# Reading a nanobody interface, one variant at a time

The starting design is a 119-residue nanobody with no dependable predicted position on its target, a cation transporter from Mitsuokella multacida (possibly just one domain of it). All structures and changes in binding here come from computation, not measurement.

Target: MRALFASGKVPELPAAAGAREEVLPSGAEVETIPVPEPHAERKPAPAAETLPQRSYRIEVDCANCANLMEQAANKVDGVKHAAINFMMQEMKVEFERDADQQSVMERVREACKKIEDDCEIYI

Starting nanobody: QVQLVESGGGLVQAGGSLRLSCTASGRTSDILLMAWFRQAPGKEREFLATVFLKRGSTYYMDSVKGRFTISRDKGKNTVYLQMDSLKPEDTAVYYCTARERRGPYGFYWGQGTQVTVSS

Computed backbone of the complex, before any changes:
Amino acid sequence: MRALFASGKVPELPAAAGAREEVLPSGAEVETIPVPEPHAERKPAPAAETLPQRSYRIEVDCANCANLMEQAANKVDGVKHAAINFMMQEMKVEFERDADQQSVMERVREACKKIEDDCEIYI
Amino acid sequence: QVQLVESGGGLVQAGGSLRLSCTASGRTSDILLMAWFRQAPGKEREFLATVFLKRGSTYYMDSVKGRFTISRDKGKNTVYLQMDSLKPEDTAVYYCTARERRGPYGFYWGQGTQVTVSS
Repeated sequence: MRALFASGKVPELPAAAGAREEVLPSGAEVETIPVPEPHAERKPAPAAETLPQRSYRIEVDCANCANLMEQAANKVDGVKHAAINFMMQEMKVEFERDADQQSVMERVREACKKIEDDCEIYI
Repeated sequence: QVQLVESGGGLVQAGGSLRLSCTASGRTSDILLMAWFRQAPGKEREFLATVFLKRGSTYYMDSVKGRFTISRDKGKNTVYLQMDSLKPEDTAVYYCTARERRGPYGFYWGQGTQVTVSS
């Protein structure tokens, strides 16, 4: 996610085009583009936007270790919220708006490996 | 590649028991875990229990803990789901799954076996 932040604060988003960045297949982003409302629009809740969110496959065979990994992931800069679904062996990560998702996940993986070196996160 | 074949489904009276089995074949040395899911008509698929093949650790959803037991045989190629104290709400297609240790190739799914619990 380089374009928007190559040089500090940048309002690069033309009204419609910015909403098109939702397509990143690996660790798919979950984002809904709101349809412009042609009639009565209550002027908007300030939090109309959905933060970028992706799911990652993981390996961890200890529920306590998974809990610790989740806590560690939540402390990594660029992670707004992380949750591990132990039963599905998945980690869902909600990123801060401007985060470099690949770099953040590399640090998340490193932090998790310090807790359980046999674990894996497939980025 | 891993192929999964479930068996043991059928019709049972409420309060009864069934034992499902799932046999894995193919490249079973790469399997991280095997698990059971179910899907009742009109509902989303629900995770039930898993066993991790390296250490044999198990994990259960609270909704079935105490009634269902996942286990494996000594060859580790067959996994069982012992279901006791069955209720009509347990009526569903039960699926065996397996997850590989590596990456994006994900879960393998069996064809499913029907369990019907009559009142």

Residues are numbered sequentially along each chain, not by an antibody scheme. Every mutation is in the binder and is made on the parent, the best design so far. CDR1, CDR2 and CDR3 are the nanobody's binding loops.

## Variant 1

Q: L33F replaces Leu33 in CDR1, whose contacts are unknown. Does it compromise predicted binding?

A: No, it roughly matches the parent, which stays. The model still cannot place the nanobody, so the ring's role is unclear.

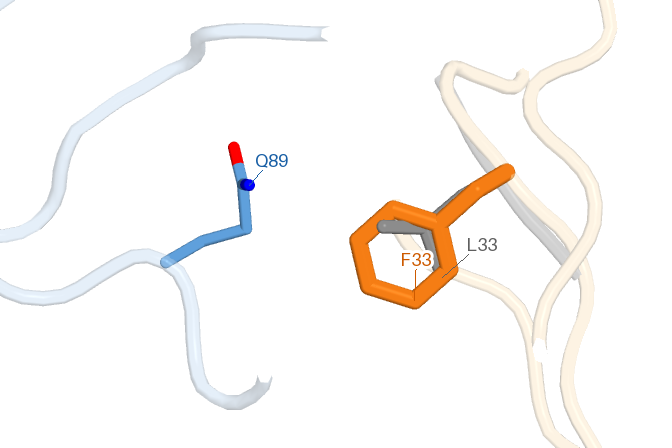
L33F near target Gln89, with the old side chain gray, the new one orange and target residues blue. Here and below, any dashes link polar atoms that lie close in one sampled model; the text counts only contacts that most of the models share.

## Variant 2

Q: F52Y in CDR2 comes with R102K and F107R in CDR3, all at sites without established contacts. A colleague expects poorer binding. Do the predictions agree?

A: Yes, predicted binding falls, and the parent stays. With neither design reliably docked, no contact explains the drop.

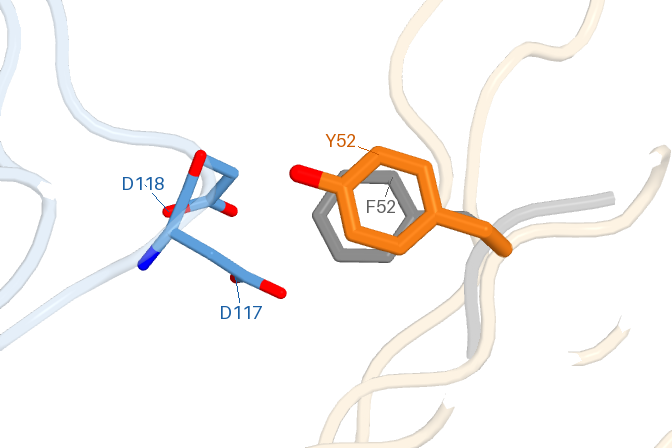
F52Y near target Asp117 and Asp118.

## Variant 3

Q: P104E swaps a CDR3 proline with no known partner for an acid. Is that bad news for predicted binding?

A: No, it is neutral news, and the parent is kept. The nanobody's position remains unresolved.

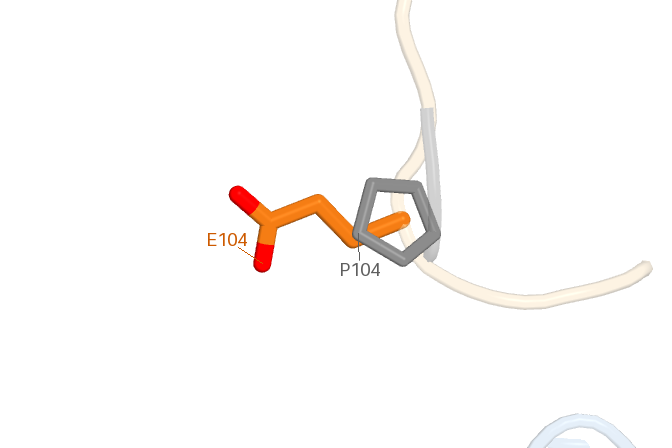
P104E, with no target residue close enough to draw.

## Variant 4

Q: R99L replaces Arg99 in CDR3, also without known contacts. If the budget covers only predicted improvements, does it qualify?

A: It does: predicted binding rises sharply, and this becomes the parent. The nanobody now docks, with Leu99 against target Arg57 and Gln89. An arginine there would probably be repelled by the target's arginine, whereas leucine can rest on the nonpolar stems of both side chains.

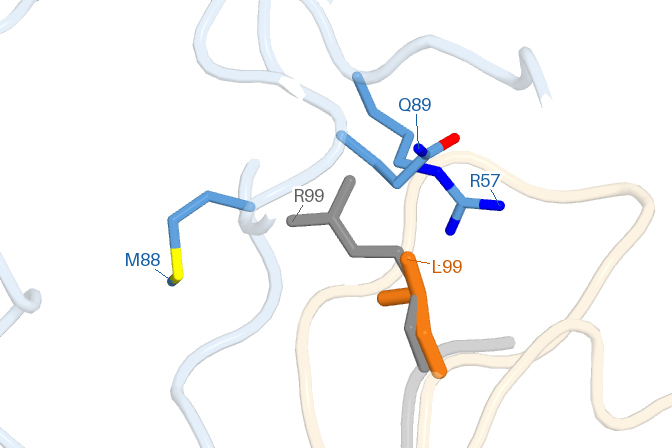
R99L with target Arg57, Met88 and Gln89.

## Variant 5

Q: F107H alters a CDR3 ring that lies against target Met88. Does it weaken predicted binding?

A: Yes, severely, so the parent stays. The nanobody shifts, and His107 only grazes target Leu4, Phe5, Glu21 and Met88. A smaller, more polar ring is probably a poor partner for methionine.

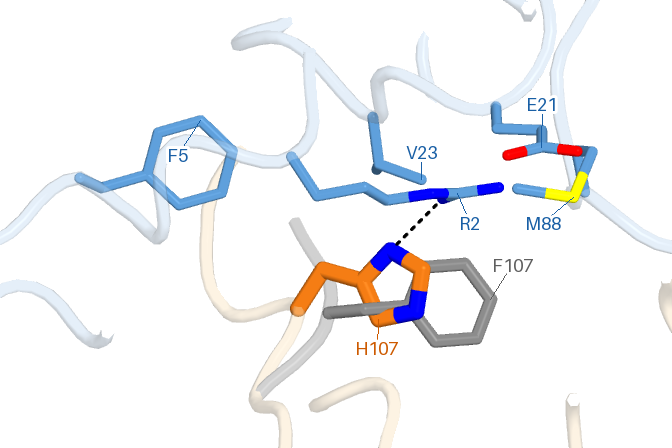
F107H with target Phe5, Glu21 and Met88.

## Variant 6

Q: Tyr59 in CDR2 hydrogen-bonds to the backbone of target Ala63 and rests on Ala63, Phe86 and Met87. Is a colleague justified in expecting Y59F to bind more poorly?

A: No, predicted binding is comparable, and the parent is retained. Despite a shift in pose, Phe59 keeps that packing and loses the hydrogen bond. The hydroxyl appears dispensable.

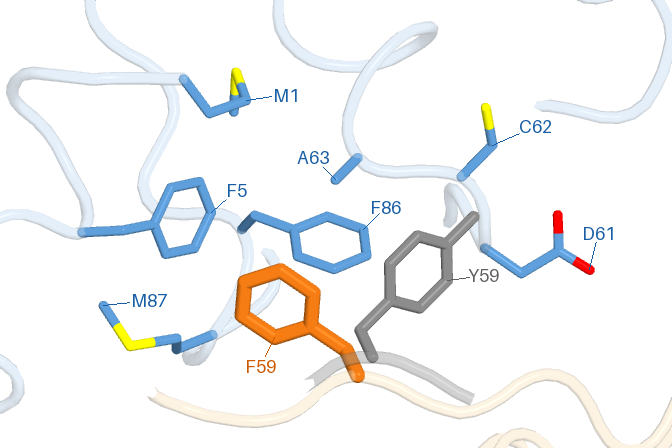
Y59F with target Ala63, Phe86 and Met87.

## Variant 7

Q: Y59V puts a short, branched side chain in place of that same tyrosine on target Ala63, Phe86 and Met87. Is this bad news?

A: Yes, predicted binding suffers badly, and the parent stays. Val59 touches target Phe86 and Met87 but not Ala63. As the pose moves, binder Arg101 gains a salt bridge to target Glu59, while binder Arg102 loses its backbone bond to target Tyr122. Since phenylalanine is tolerated, the ring's reach and broad face seem to be what matter.

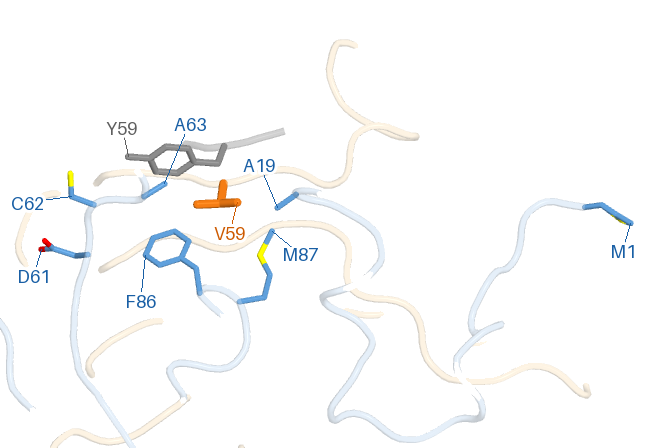
Y59V with target Ala63, Phe86 and Met87.

## Variant 8

Q: F107R puts a charge where CDR3's Phe107 meets target Met88. Does it earn a place in a budget reserved for predicted gains?

A: It does not; predicted binding goes down, and the parent stays. In a shifted pose, Arg107 hydrogen-bonds to the backbone of target Met88. That apparently cannot replace nonpolar packing, though the loss is milder than with histidine.

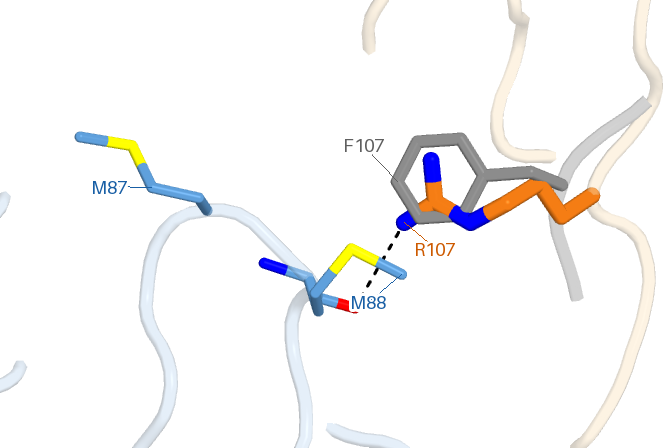
F107R with target Met87 and Met88.

## Variant 9

Q: Gly103 in CDR3 makes backbone hydrogen bonds to target Arg57 and Tyr122. Does G103S compromise predicted binding?

A: No, it is an improvement and becomes the parent. The pose shifts, but Ser103 keeps the same partners, so contacts do not explain the gain. Serine is less flexible than glycine and may help hold the loop in its binding shape.

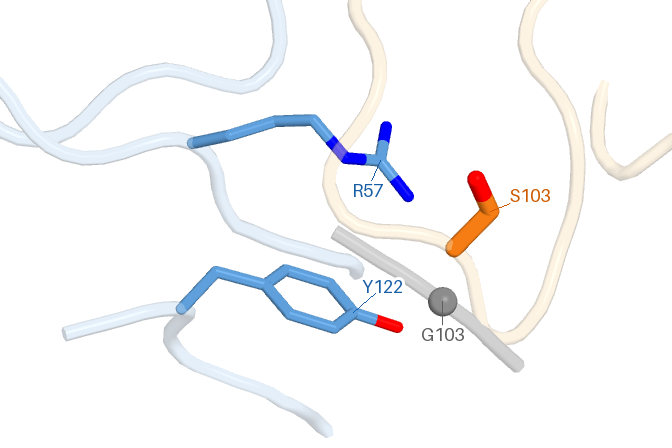
G103S with target Arg57 and Tyr122.

## Variant 10

Q: Y59F, L99R and F107K alter CDR2's contact with target Ala63, Phe86 and Met87, and CDR3's contacts with target Arg57, Gln89 and Met88. My colleague expects weaker binding. Does the model?

A: Yes, far weaker, and the parent stays. The nanobody no longer docks reliably. Y59F alone is neutral earlier, so suspicion falls on the two new positive charges, one of which undoes R99L.

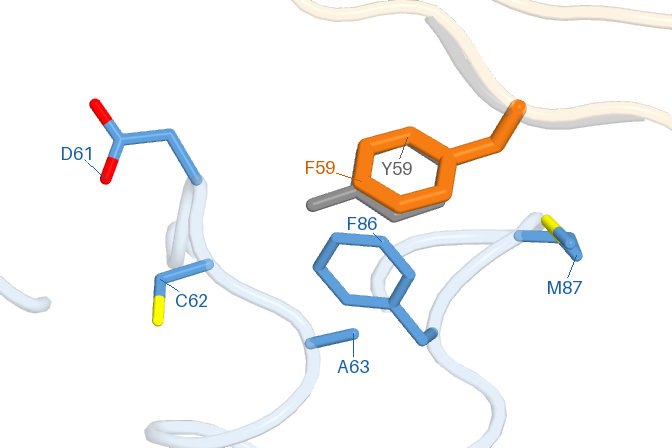
Y59F with target Ala63, Phe86 and Met87, overlaid on the parent's pose.

## Variant 11

Q: K54R and S57R change CDR2, where Lys54 has no lasting contact and Ser57 brushes target Asp61. R102G changes a CDR3 residue whose backbone bonds to target Glu59 and Tyr122. Is the set bad news for predicted binding?

A: No, good news: it rises, and this becomes the parent. Binder Arg54 forms a salt bridge with target Asp118, while binder Arg57 bonds to both the charge and the backbone of target Asp61. Gly102 keeps the backbone bonds, which need no side chain. In the adjusted pose, binder Arg55 gains a bridge to Asp118 and stops packing against Asp61. Matching these acidic loops with positive charge plausibly helps, though no mutation is tested alone.

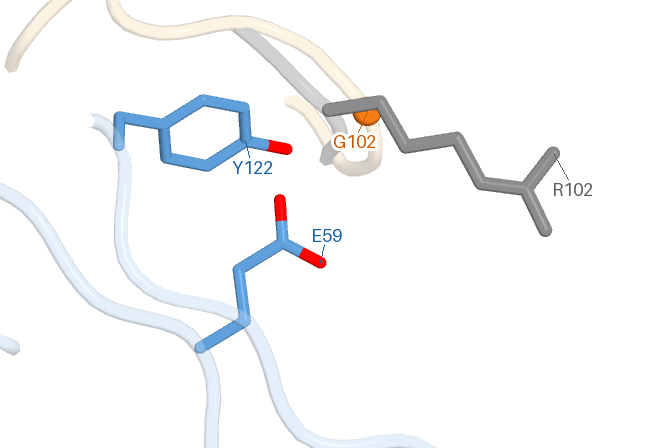
R102G with target Glu59 and Tyr122.

## Variant 12

Q: F52R replaces a CDR2 ring lying on target Asp61, Phe86 and Gln89. R57K changes the binder arginine bonded to Asp61, and S103Q enlarges the CDR3 serine whose backbone holds target Arg57 and Tyr122. Does this qualify as a predicted gain?

A: No, predicted binding drops steeply, and the parent stays. No trustworthy pose remains. Lost ring packing, lysine's more limited hydrogen bonding or crowding in CDR3 could each contribute.

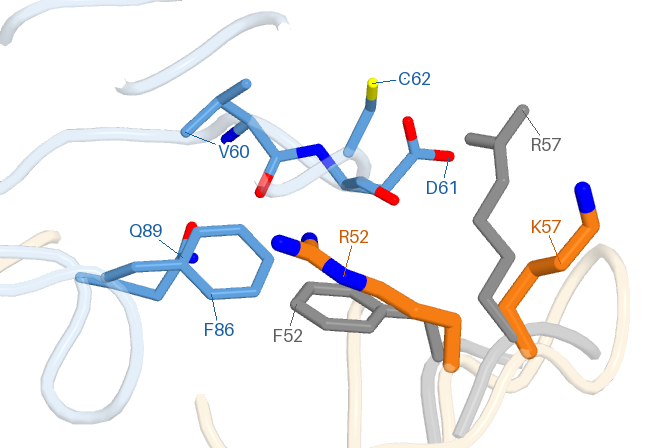
F52R and R57K with target Asp61, Phe86 and Gln89, overlaid on the parent's pose.

## Variant 13

Q: M34T changes a CDR1 residue that makes no consistent target contact. Does it harm predicted binding?

A: No, it about equals the parent, which is kept. The pose shifts, but Thr34 also stays clear of the target, which probably explains the indifference.

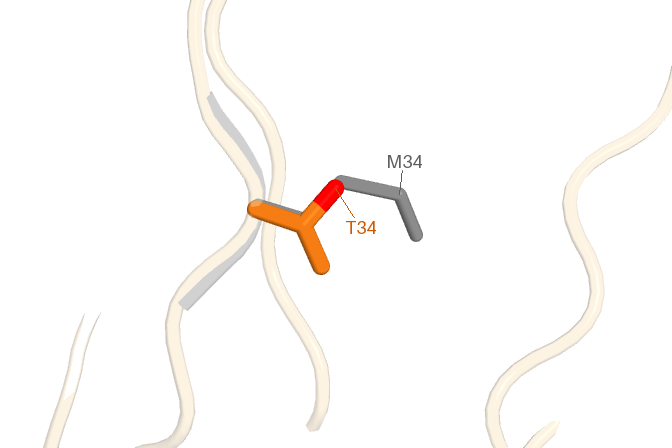
M34T, with no target residue close enough to draw.

## Variant 14

Q: F52H and R55N alter CDR2, where Phe52 covers target Asp61, Phe86 and Gln89, and Arg55 bridges to Asp61 and Asp118. P104V replaces the CDR3 proline resting on target Tyr122. Will binding be poorer, as a colleague thinks?

A: Yes, much poorer by prediction, so the parent stays. His52 still touches target Phe86 and hydrogen-bonds to Asp61, Asn55 bonds to Asp61's backbone, and Val104 loses contact. As the nanobody shifts, its Arg54 gains a bridge to Asp61 and its Arg57 loses one. Binder Ser103 and Tyr105 lose backbone bonds to target Tyr122 and Arg57, respectively. Both loops seem to loosen, but the blame cannot be divided.

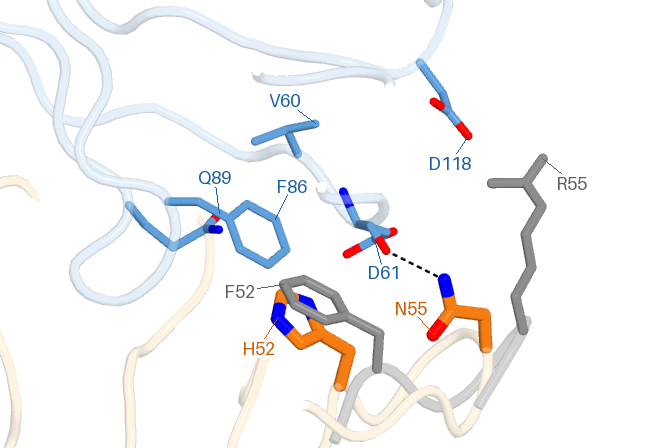
F52H and R55N with target Asp61, Phe86, Gln89 and Asp118.

## Variant 15

Q: Y59I replaces the CDR2 ring on target Ala63, Phe86 and Met87. In CDR3, E100Y changes a residue backbone-bonded to target Arg57, and P104M replaces the proline on target Tyr122. Does this spell trouble?

A: Yes, predicted binding suffers greatly, and the parent stays. In a shifted pose, Tyr100 keeps the backbone bond, Met104 merely skims target Arg57, and Ile59 touches Phe86 and Met87 but misses Ala63. That echoes Y59V, although the CDR3 mutations may share responsibility.

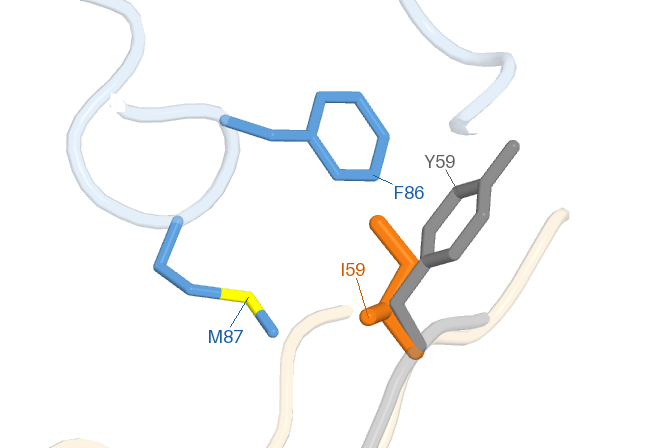
Y59I with target Phe86 and Met87.

## Variant 16

Q: L32Y and L33N replace CDR1 leucines touching target Glu59 and Gln89, respectively. L53F changes a CDR2 residue with no regular contact. On a budget for predicted improvements only, is this worth making?

A: It is; predicted binding goes up, and this becomes the parent. Tyr32 lies on target Glu59 and Val60 and hydrogen-bonds to the backbone of Val60 and Asp61. Asn33 hardly reaches Gln89, and Phe53 remains unengaged. With the pose shifting, binder Arg55 packs against Asp61 again, while binder Ser103 and Tyr105 lose their backbone bonds to target Tyr122 and Arg57. Tyrosine's mix of packing and hydrogen bonding is the likeliest benefit, but it is not isolated.

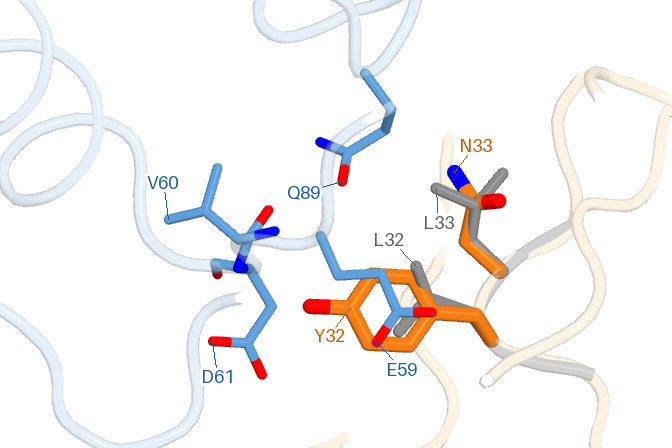
L32Y and L33N with target Glu59, Val60, Asp61 and Gln89.

## Variant 17

Q: Y32N removes the CDR1 ring on target Glu59 and Val60. In CDR2, R57Y removes a salt bridge partner of target Asp61, and Y59I replaces the ring on target Ala63 and Phe86. Is predicted binding compromised?

A: Yes, heavily, and the parent stays. The model can no longer settle on a pose. Each mutation alters a grip on the target's stretch from Glu59 to Ala63, and the losses may compound.

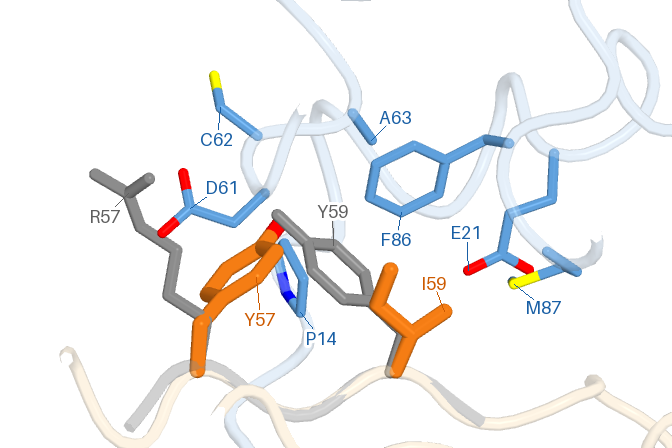
Y59I and R57Y with target Asp61, Ala63 and Phe86, overlaid on the parent's pose.

## Variant 18

Q: Arg101 in CDR3 only lightly touches target Arg57, Glu59 and Tyr122. Does R101G bind more poorly, as my colleague suspects?

A: Yes, predicted binding declines, and the parent stays. Gly101 grazes target Arg57 and Glu59, and the nanobody adopts a different pose. Such faint contacts explain little; glycine may make the loop too mobile, or the charge may help near Glu59.

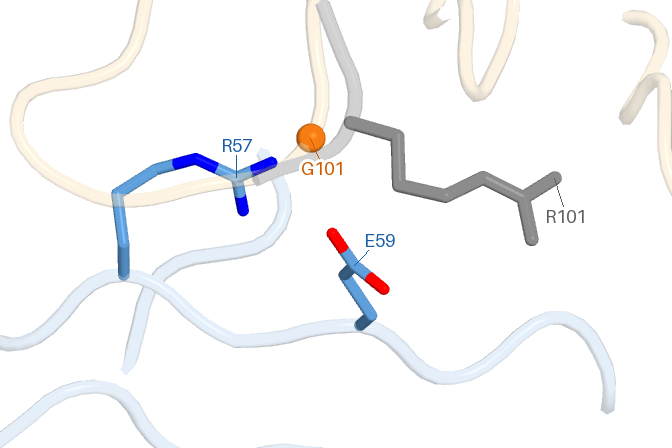
R101G with target Arg57 and Glu59.

## What this target wants from a binder

The best design is variant 16, carrying L32Y, L33N, L53F, K54R, S57R, R99L, R102G and G103S. It has a confidently modelled interface and far better predicted binding than the start.

Final nanobody: QVQLVESGGGLVQAGGSLRLSCTASGRTSDIYNMAWFRQAPGKEREFLATVFFRRGRTYYMDSVKGRFTISRDKGKNTVYLQMDSLKPEDTAVYYCTALERGSPYGFYWGQGTQVTVSS

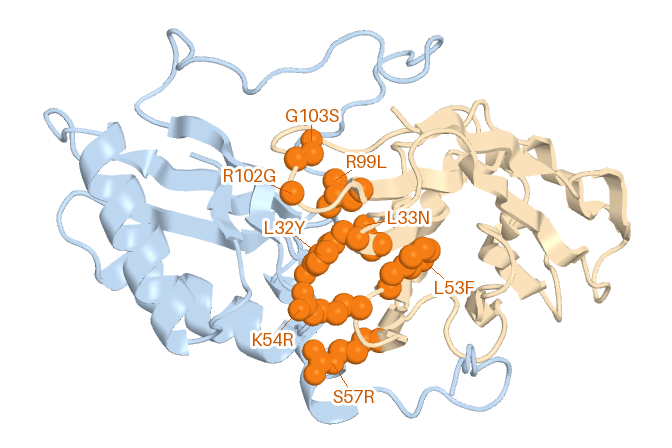
The final complex, with the target pale blue, the binder pale orange and side chains that differ from the start as orange spheres.

On the target's helical patch of Ala63, Phe86, Met87 and Met88, the predictions favor aromatic rings: tyrosine or phenylalanine at binder position 59, and phenylalanine at 107. Binder Phe52 and framework residues Phe37 and Phe47 also pack here, though none is tested alone.

Along the target's strands, they favor nonpolar leucine at binder position 99, beside target Arg57 and Gln89. Binder Glu100, Gly102 and Ser103 offer their backbones to target Arg57, Glu59 and Tyr122, with serine preferred over glycine at 103, while binder Pro104 rests on Tyr122.

At the target's acidic loops, the favored design sets binder arginines 54, 55 and 57 against Asp61 and Asp118, with binder Tyr32 bonding to the nearby backbone. That evidence comes from combined mutations.

The predictions argue against arginine at binder position 99, short branched side chains at 59, histidine or positive charge at 107, and glycine at 101.